Interviewer: The target is a thioredoxin-dependent peroxiredoxin from Alphaproteobacteria: MDLARTLETLRDRHMAALDDFARQAFEEELGRLRMLRLTEESLGVGDILPDFELADSAGRTWHSMELLDSGPLVLAFFRGGWCPYCEITMAALNDARARIEALGATTVGVSPELPEHLRATVKSRGLAYPLLSDPKNAYARLCGVAYELSPDHVRIHRDRKRSLPAMHGDSTWRLPVPAVYVVEPSGRVVFAFADVDPARWPDPKDLLDALRRLAR

The starting minibinder is: SDPIIDILVDLAQAGAISEFMAALRAFLEYIPPEELDEAERLAREVAERNDEESRQRLRDYLDRLFESR

This is the structural model for those sequences.
């Protein structure tokens, strides 16, 4: 898949379908997050990945230290199954999963949604990697990749009957930005991508290239 | 040409059926299960045959799906 072209085409379609208020709110939110330089202080290359202990869609707990003991880790942050950009990027990562595994790495996705919502996504999309539930975006915040929605953006979700608190099981209005990491067994990050624009995501080839460099 | 339909046909040609289905769901927001199943069948036919006839059948079907939106 030409992932960048597909995501840009999706954004053009969705922005064209929005009313003026929603379009302006999305543009203002993106500009605000860029002015705050959110991703400049996020988890980056050379940093040690913070430990996690998170439940998957089936309620099984996954420990970052145990995953790293078995090999490198590919860790992706997703907004949720409701997000059409995540629909595409979850599938792109799923199609790369077998090649990632052949390089000795484990693939894991993280989302603030409750396990029941993650279970629906994993089943309906046929995902072959686990999605882990991150309550209150606590882990995404620790990695510096979570933000709080502006009041206008909260109103847009409410007007669309899309309750993030209900899907997350908490009273916050937080989301992760698109973020993907490749982590070596020592816990050190060797590839980092984070961007405030939901239509931005790394080509899976870049993840594979980072893993190949580790295998040497 | 319609860039959405071009993307979907290119995915089917590449045999990337899971990516095709994900993109189709993302672009349409809602699609009835029977329409989703027919789109998958036509995309798999393109992946298998990789000829102009199968591509045109998929394109014609996708044109109808996106026209009704």
């Amino acid at each position: 898949m030409d992932l960048a072209r597909t995501l840009e085409t999706l954004r053009d379609r969705h922005m064209a379908a929005l009313d003026d208020f929603a379009r302006q709110a999305f543009e203002e939110e993106l500009g605000r997050l860029r002015m705050l330089r959110l991703t400049e202080e996020s988890l980056g290359v050379g940093d040690i990945l913070p430990d996690f202990e998170l439940a998957d869609s089936a309620g099984r707990t996954w420990h970052s230290m145990e995953l790293l003991d078995s090999g490198p880790l590919v860790l992706a942050f997703f907004r949720g199954g409701w997000c059409p950009y995540c629909e595409i990027t979850m599938a792109a990562l799923n199609d790369a999963r077998a090649r990632i595994e052949a390089l000795g790495a484990t693939t894991v996705g993280v989302s603030p949604e409750l396990p029941e919502h993650l279970r629906a996504t994993v089943k309906s999309r046929g995902l072959a990697y686990p999605l882990l539930s991150d309550p209150k975006n606590a882990y995404a915040r620790l990695c510096g990749v979570a933000y709080e929605l502006s009041p206008d953006h909260v109103r847009i979700h409410r007007d669309r009957k899309r309750s993030l608190p209900a899907m997350h099981g908490d009273s916050t209005w937080r989301l992760p930005v698109p973020a993907v990491y490749v982590v070596e067994p020592s816990g050190r990050v060797v590839f980092a991508f984070a961007d405030v624009d939901p239509a931005r995501w790394p080509d899976p080839k870049d993840l594979l290239d980072a893993l190949r460099r580790l295998a040497r | 040409s319609d860039p959405i339909i071009d993307i979907l046909v290119d995915l089917a040609q590449a045999g990337a059926i899971s990516e095709f289905m994900a993109a189709l769901r993302a672009f349409l927001e809602y699609i009835p299960p029977e329409e989703l199943d027919e789109a998958e069948r036509l995309a798999r036919e393109v992946a298998e045959r990789n000829d102009e006839e199968s591509r045109q059948r998929l394109r014609d079907y996708l044109d109808r799906l996106f026209e009704s939106r």

Where do they meet?

Designer: Every structure and outcome here is computed, and none comes from an assay. The binder's first helix lies against target Arg5, Thr6, Thr9 and Arg13. Its second helix spans a broader surface, including target Leu10, Glu87, Ile88, Asp95 and Arg125.

Interviewer: The first trial puts lysine in place of binder Ile7, which packs against target Arg5, Thr6 and Thr9. Is predicted affinity lower than at the start?

Designer: Yes, far lower, with no reliable pose. Lysine probably spoils the nonpolar packing and brings positive charge near target Arg5.

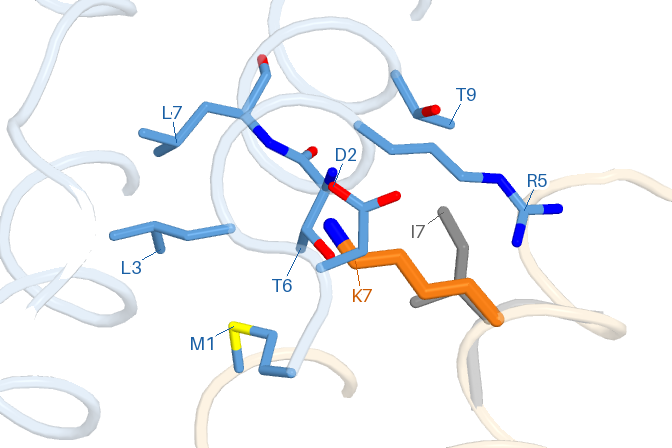
Lysine at binder position 7, overlaid on the earlier pose near target Arg5, Thr6 and Thr9, with the old side chain gray, the new orange and target residues blue. Throughout, dashed lines are the polar contacts of just the one model drawn; only those that persist from model to model count as bonds in the text.

Interviewer: Binder Ala22 rests on target Glu87. Is predicted binding better with leucine in its place?

Designer: No, much worse, and the binder's placement becomes uncertain. There may be too little room for leucine.

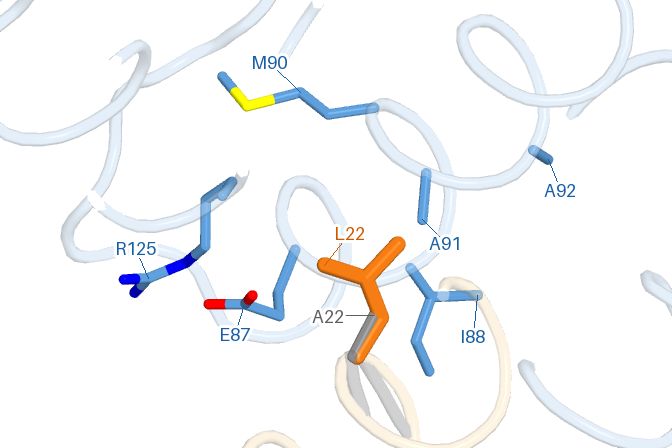
Leucine at binder position 22, overlaid on the earlier pose near target Glu87 and Ile88.

Interviewer: Does alanine in place of binder Ile7, against target Arg5, Thr6 and Thr9, enhance computed affinity?

Designer: No, it diminishes it and leaves the pose in doubt. Alanine adds no charge, so isoleucine's bulk itself seems to matter.

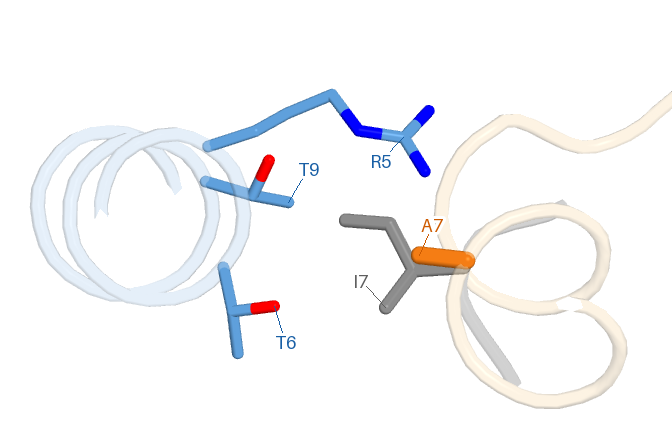
Alanine at binder position 7, with target Arg5, Thr6 and Thr9.

Interviewer: Next come tyrosine in place of binder Ile5, in the first helix, and threonine in place of Pro32, in a loop. Neither original touches the target consistently. Does predicted affinity fall?

Designer: No, it rises, making this the current lead. Neither new residue makes steady contact either. Elsewhere, binder Ser18 engages target Ala91, Asn94 and Asp95, while binder Glu19 and Ala22 lose packing. The effect looks indirect, and neither mutation can be credited alone.

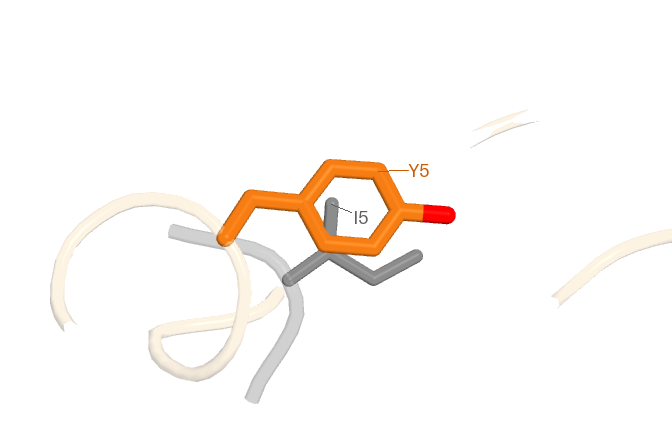
Tyrosine at binder position 5, with no target residue close enough to draw.

Interviewer: Binder Ile4 packs against target Arg13. Is modelled binding better with alanine in its place?

Designer: Yes, better, so alanine joins the current lead. It only grazes target Thr9 and Arg13, but binder Asp2 gains a salt bridge to that arginine. The smaller side chain may make room for the pairing.

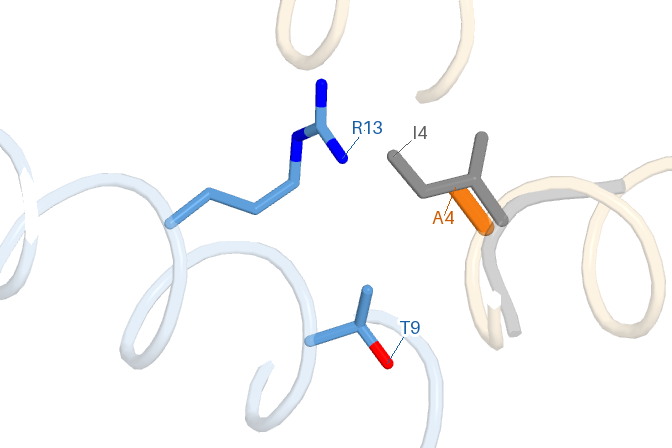
Alanine at binder position 4, with target Thr9 and Arg13.

Interviewer: Now methionine in place of binder Ala16, a loop residue brushing target Met1 and Asp95, and lysine in place of Glu19. That glutamate packs against target Leu3 and Ala92, hydrogen-bonds to Thr6 and, through backbone, to the like-charged Asp95. Is predicted affinity enhanced?

Designer: No, greatly diminished. The methionine skims target Met1 and the lysine forms a salt bridge with Asp95, but binder Ser18 loses target Ala91 and Asn94. The new charge pair may not repay the lost contacts, though either mutation could be responsible.

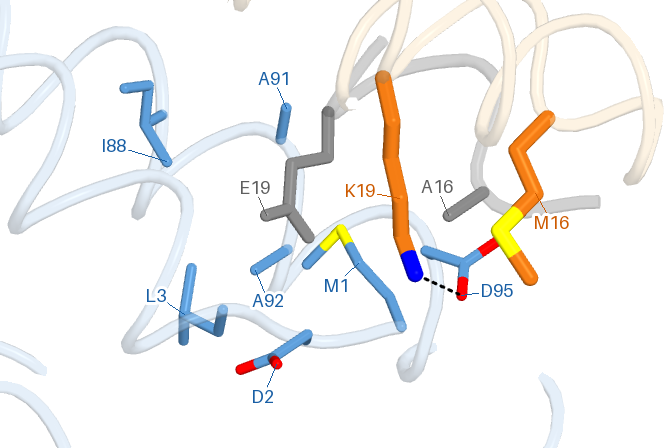
Methionine and lysine at binder positions 16 and 19, with target Met1, Leu3 and Asp95.

Interviewer: Binder Ala4 lightly touches target Thr9 and Arg13. Does lysine in its place retain less predicted affinity?

Designer: Yes, far less, without a dependable pose. A long, positive side chain probably crowds and repels target Arg13.

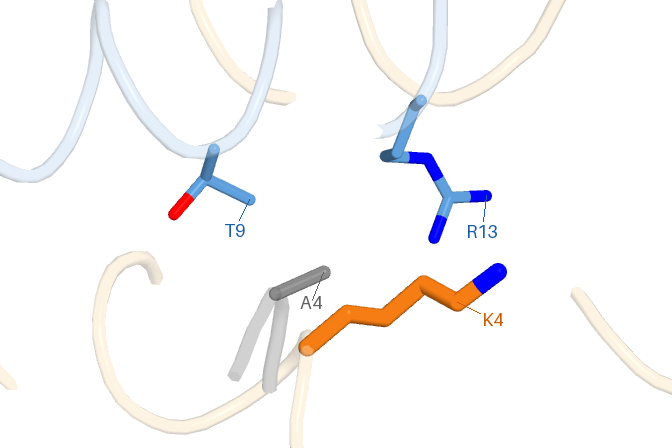
Lysine at binder position 4, overlaid on the earlier pose near target Thr9 and Arg13.

Interviewer: Is computed binding better with leucine in place of binder Glu19, which contacts target Leu3, Thr6, Ala92 and Asp95?

Designer: No, about the same, so glutamate stays. Leucine packs against target Leu3, Ile88 and Ala92 and keeps the backbone bond to Asp95. Added packing and relief from repulsion may just offset the lost hydrogen bond to target Thr6.

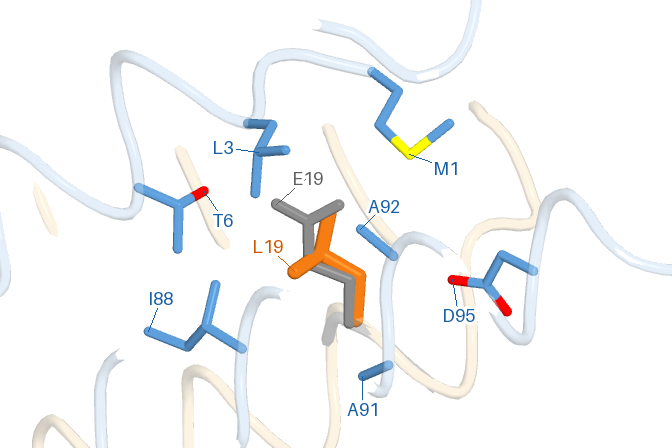
Leucine at binder position 19, with target Leu3, Ile88, Ala92 and Asp95.

Interviewer: Does glutamine in place of binder Ile7, still against target Arg5, Thr6 and Thr9, enhance predicted affinity?

Designer: No, it drops sharply, and no convincing pose emerges. With lysine and alanine, this suggests the spot needs both bulk and hydrophobicity.

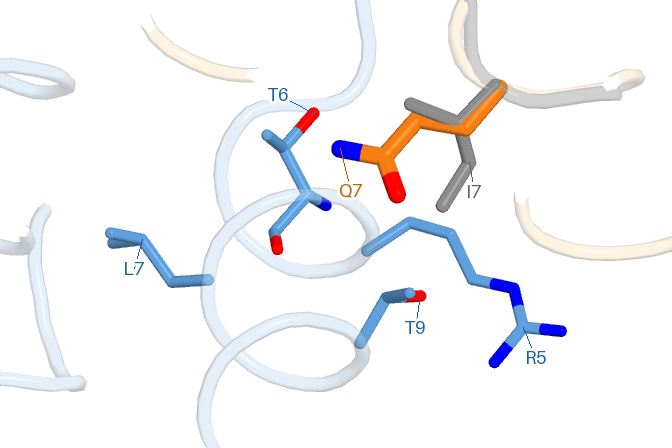
Glutamine at binder position 7, overlaid on the earlier pose near target Arg5, Thr6 and Thr9.

Interviewer: Take serine in place of binder Leu11, which grazes target Thr6, with histidine in place of Arg25, which lies against target Arg125 despite their shared charge. Is modelled affinity lower?

Designer: Yes, much lower. The pose is too uncertain to read contacts from, and the two mutations' effects can't be separated.

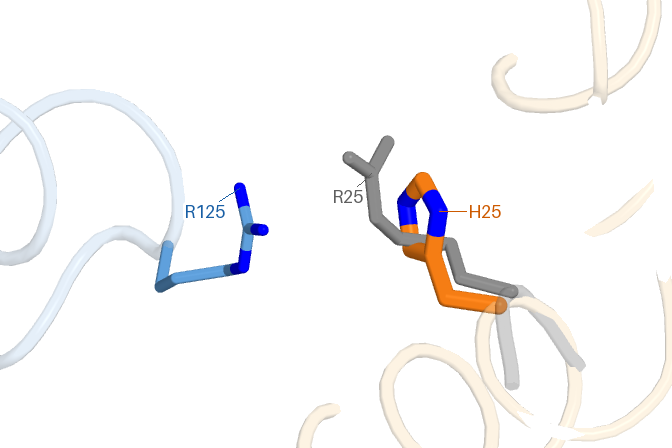
Histidine at binder position 25, overlaid on the earlier pose near target Arg125.

Interviewer: Binder Ser18 packs against target Ala91 and hydrogen-bonds to Asn94 and Asp95. Is predicted binding better with aspartate in its place?

Designer: No, worse. The aspartate holds no steady contact, and binder Ile17 loses a backbone bond to target Asp95. Repulsion from that acidic target residue is a likely cause.

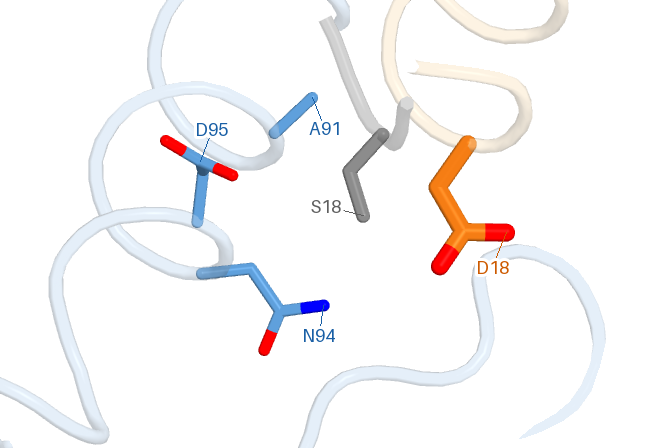
Aspartate at binder position 18, with target Ala91, Asn94 and Asp95.

Interviewer: Does glutamate in place of binder Leu11, with its light touch on target Thr6, enhance computed affinity?

Designer: No, it falls steeply. The glutamate finds no lasting partner, the pose shifts, and binder Ser18 loses target Ala91 and Asn94. Leucine's slight contact hardly explains that, although nearby target Asp2 might repel an acid.

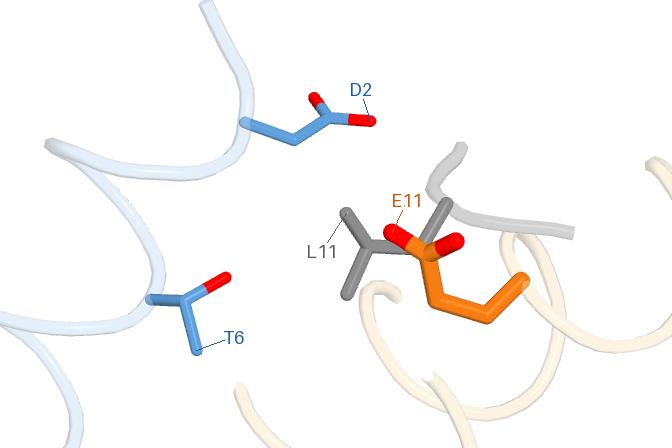
Glutamate at binder position 11, with target Asp2 and Thr6.

Interviewer: Consider methionine in place of binder Glu19, beside target Leu3, Thr6, Ala92 and Asp95. Is predicted affinity lower?

Designer: No, higher, and this becomes the current lead. Methionine packs against target Leu3, Ala91 and Ala92 and keeps the backbone bond to Asp95, though binder Ile17 loses its own. Leucine also removed the charge without a gain, so methionine's flexible shape may fit better.

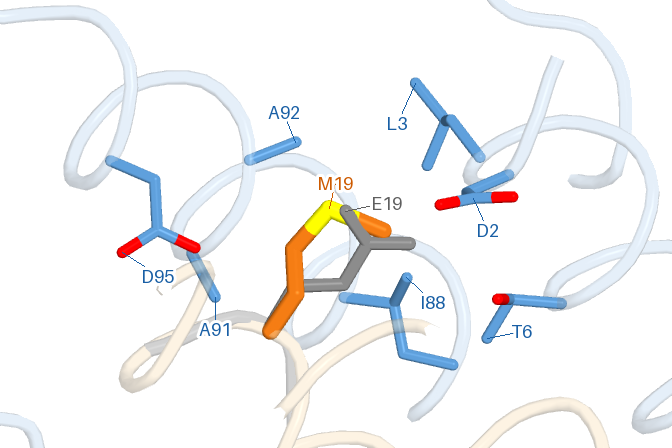
Methionine at binder position 19, with target Leu3, Ala91, Ala92 and Asp95.

Interviewer: Now aspartate in place of binder Ser18, which holds target Ala91, Asn94 and Asp95, and leucine in place of Arg25, which now forms a salt bridge with target Glu87 and lies against Arg125. Is modelled binding better?

Designer: No, far worse. The aspartate keeps contact this time, but sits near the like charge of target Asp95. Leucine loses the bridge and scarcely reaches target Arg125. Both could contribute.

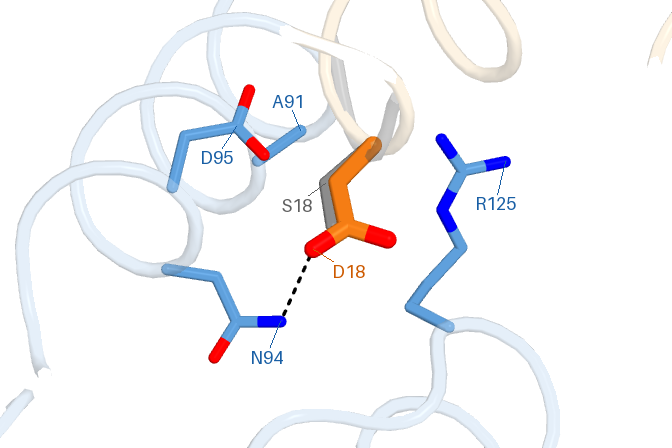
Aspartate at binder position 18, with target Ala91, Asn94 and Asp95.

Interviewer: Does glycine in place of binder Ser18, at those same three target residues, enhance predicted affinity?

Designer: No, it diminishes it. Only the backbone bond to target Asp95 survives there, and binder Phe27 loses its backbone bond to target Arg13. Serine's hydroxyl seems useful, and glycine may also loosen the helix.

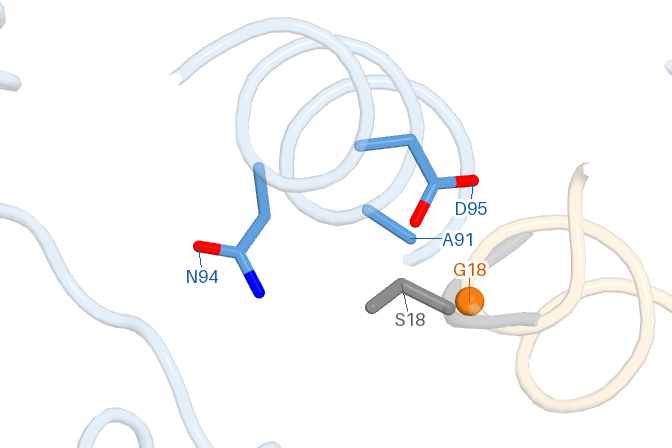
Glycine at binder position 18, with target Ala91, Asn94 and Asp95.

Interviewer: Binder Phe27 packs against target Thr9, Leu10 and Arg13. Does glutamate in its place retain less computed affinity?

Designer: Yes, less. It forms a salt bridge with target Arg13 but gives up Thr9 and Leu10, and binder Ala26 loses that leucine too. The ring's broad packing appears more valuable than the charge pair.

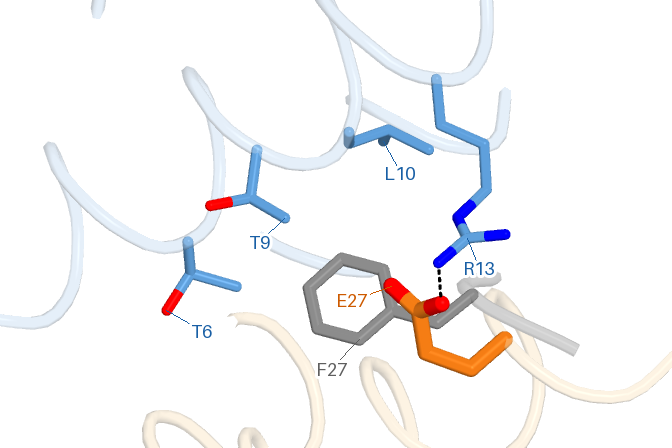
Glutamate at binder position 27, with target Thr9, Leu10 and Arg13.

Interviewer: Is predicted binding better with glutamate in place of binder Met19, which covers target Leu3, Ala91 and Ala92, and leucine in place of Arg25, the partner of target Glu87?

Designer: No, much worse, with no trustworthy pose. The pair undoes an earlier gain and removes a salt bridge, so both plausibly contribute.

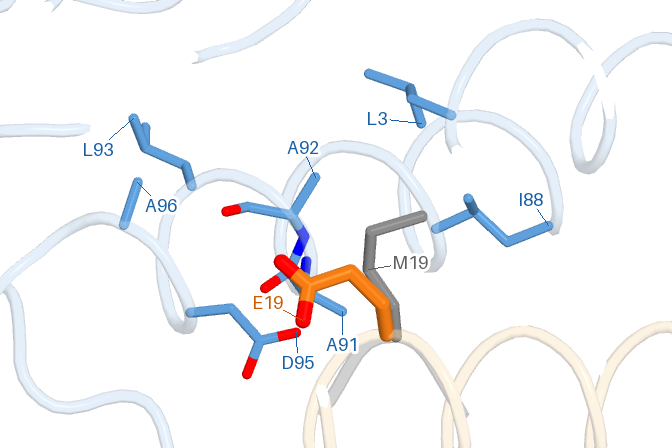
Glutamate at binder position 19, overlaid on the earlier pose near target Leu3, Ala92 and Asp95.

Interviewer: What about threonine in place of both binder Ser18, bonded to target Asn94 and Asp95, and Met19, against target Leu3, Ala91 and Ala92? Is predicted affinity enhanced?

Designer: No, comparable, so the current lead stays. Binder Thr18 preserves serine's hydrogen bonds. Binder Thr19 touches target Met1 and hydrogen-bonds to Asp95 and the Ala92 backbone, perhaps making up for methionine's packing.

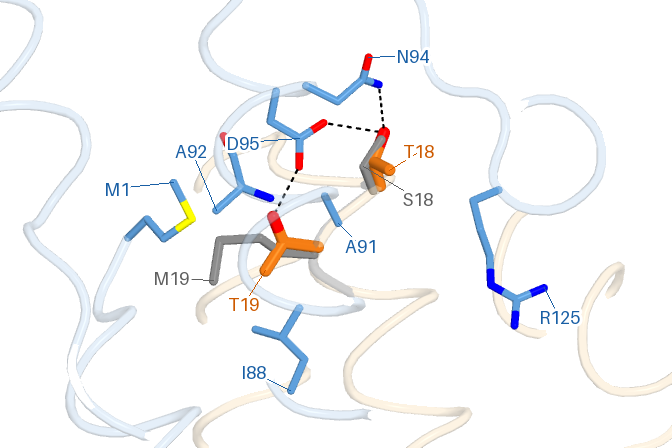
Threonines at binder positions 18 and 19, with target Met1, Ala92, Asn94 and Asp95.

Interviewer: Which design is best overall?

Designer: The one carrying Ala4, Tyr5, Met19 and Thr32. It has a confidently modelled interface and far better predicted binding than the start. Its sequence is: SDPAYDILVDLAQAGAISMFMAALRAFLEYITPEELDEAERLAREVAERNDEESRQRLRDYLDRLFESR

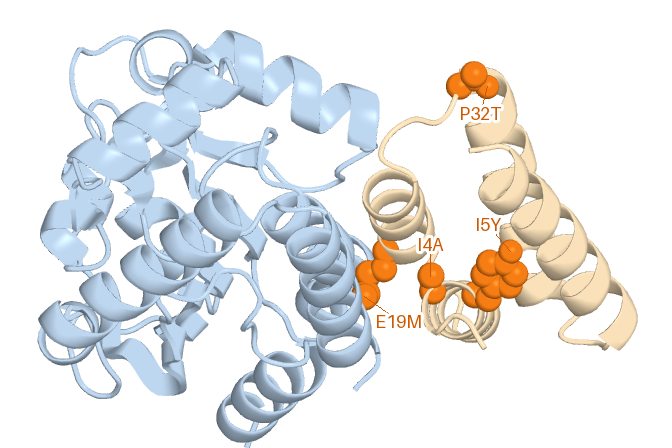
The final complex, with the target pale blue, the binder pale orange and side chains that differ from the start as orange spheres.

Interviewer: What does this target want from a binder?

Designer: The predictions favor hydrophobic bulk at binder position 7, against target Arg5, Thr6 and Thr9, and phenylalanine at 27, over target Thr9, Leu10 and Arg13. They favor small residues at 4 and 22, and keeping Leu11. Position 18 suits a small hydroxyl side chain for target Asn94 and Asp95. Position 19 suits methionine, though paired threonines at 18 and 19 do about as well.

Binder Asp2, Asp10 and Arg25 form salt bridges with target Arg13, Arg5 and Glu87, respectively, but none is tested alone. The predictions disfavor lysine near those target arginines, acids at binder positions 11 and 18, and trading broad packing for a single charge pair.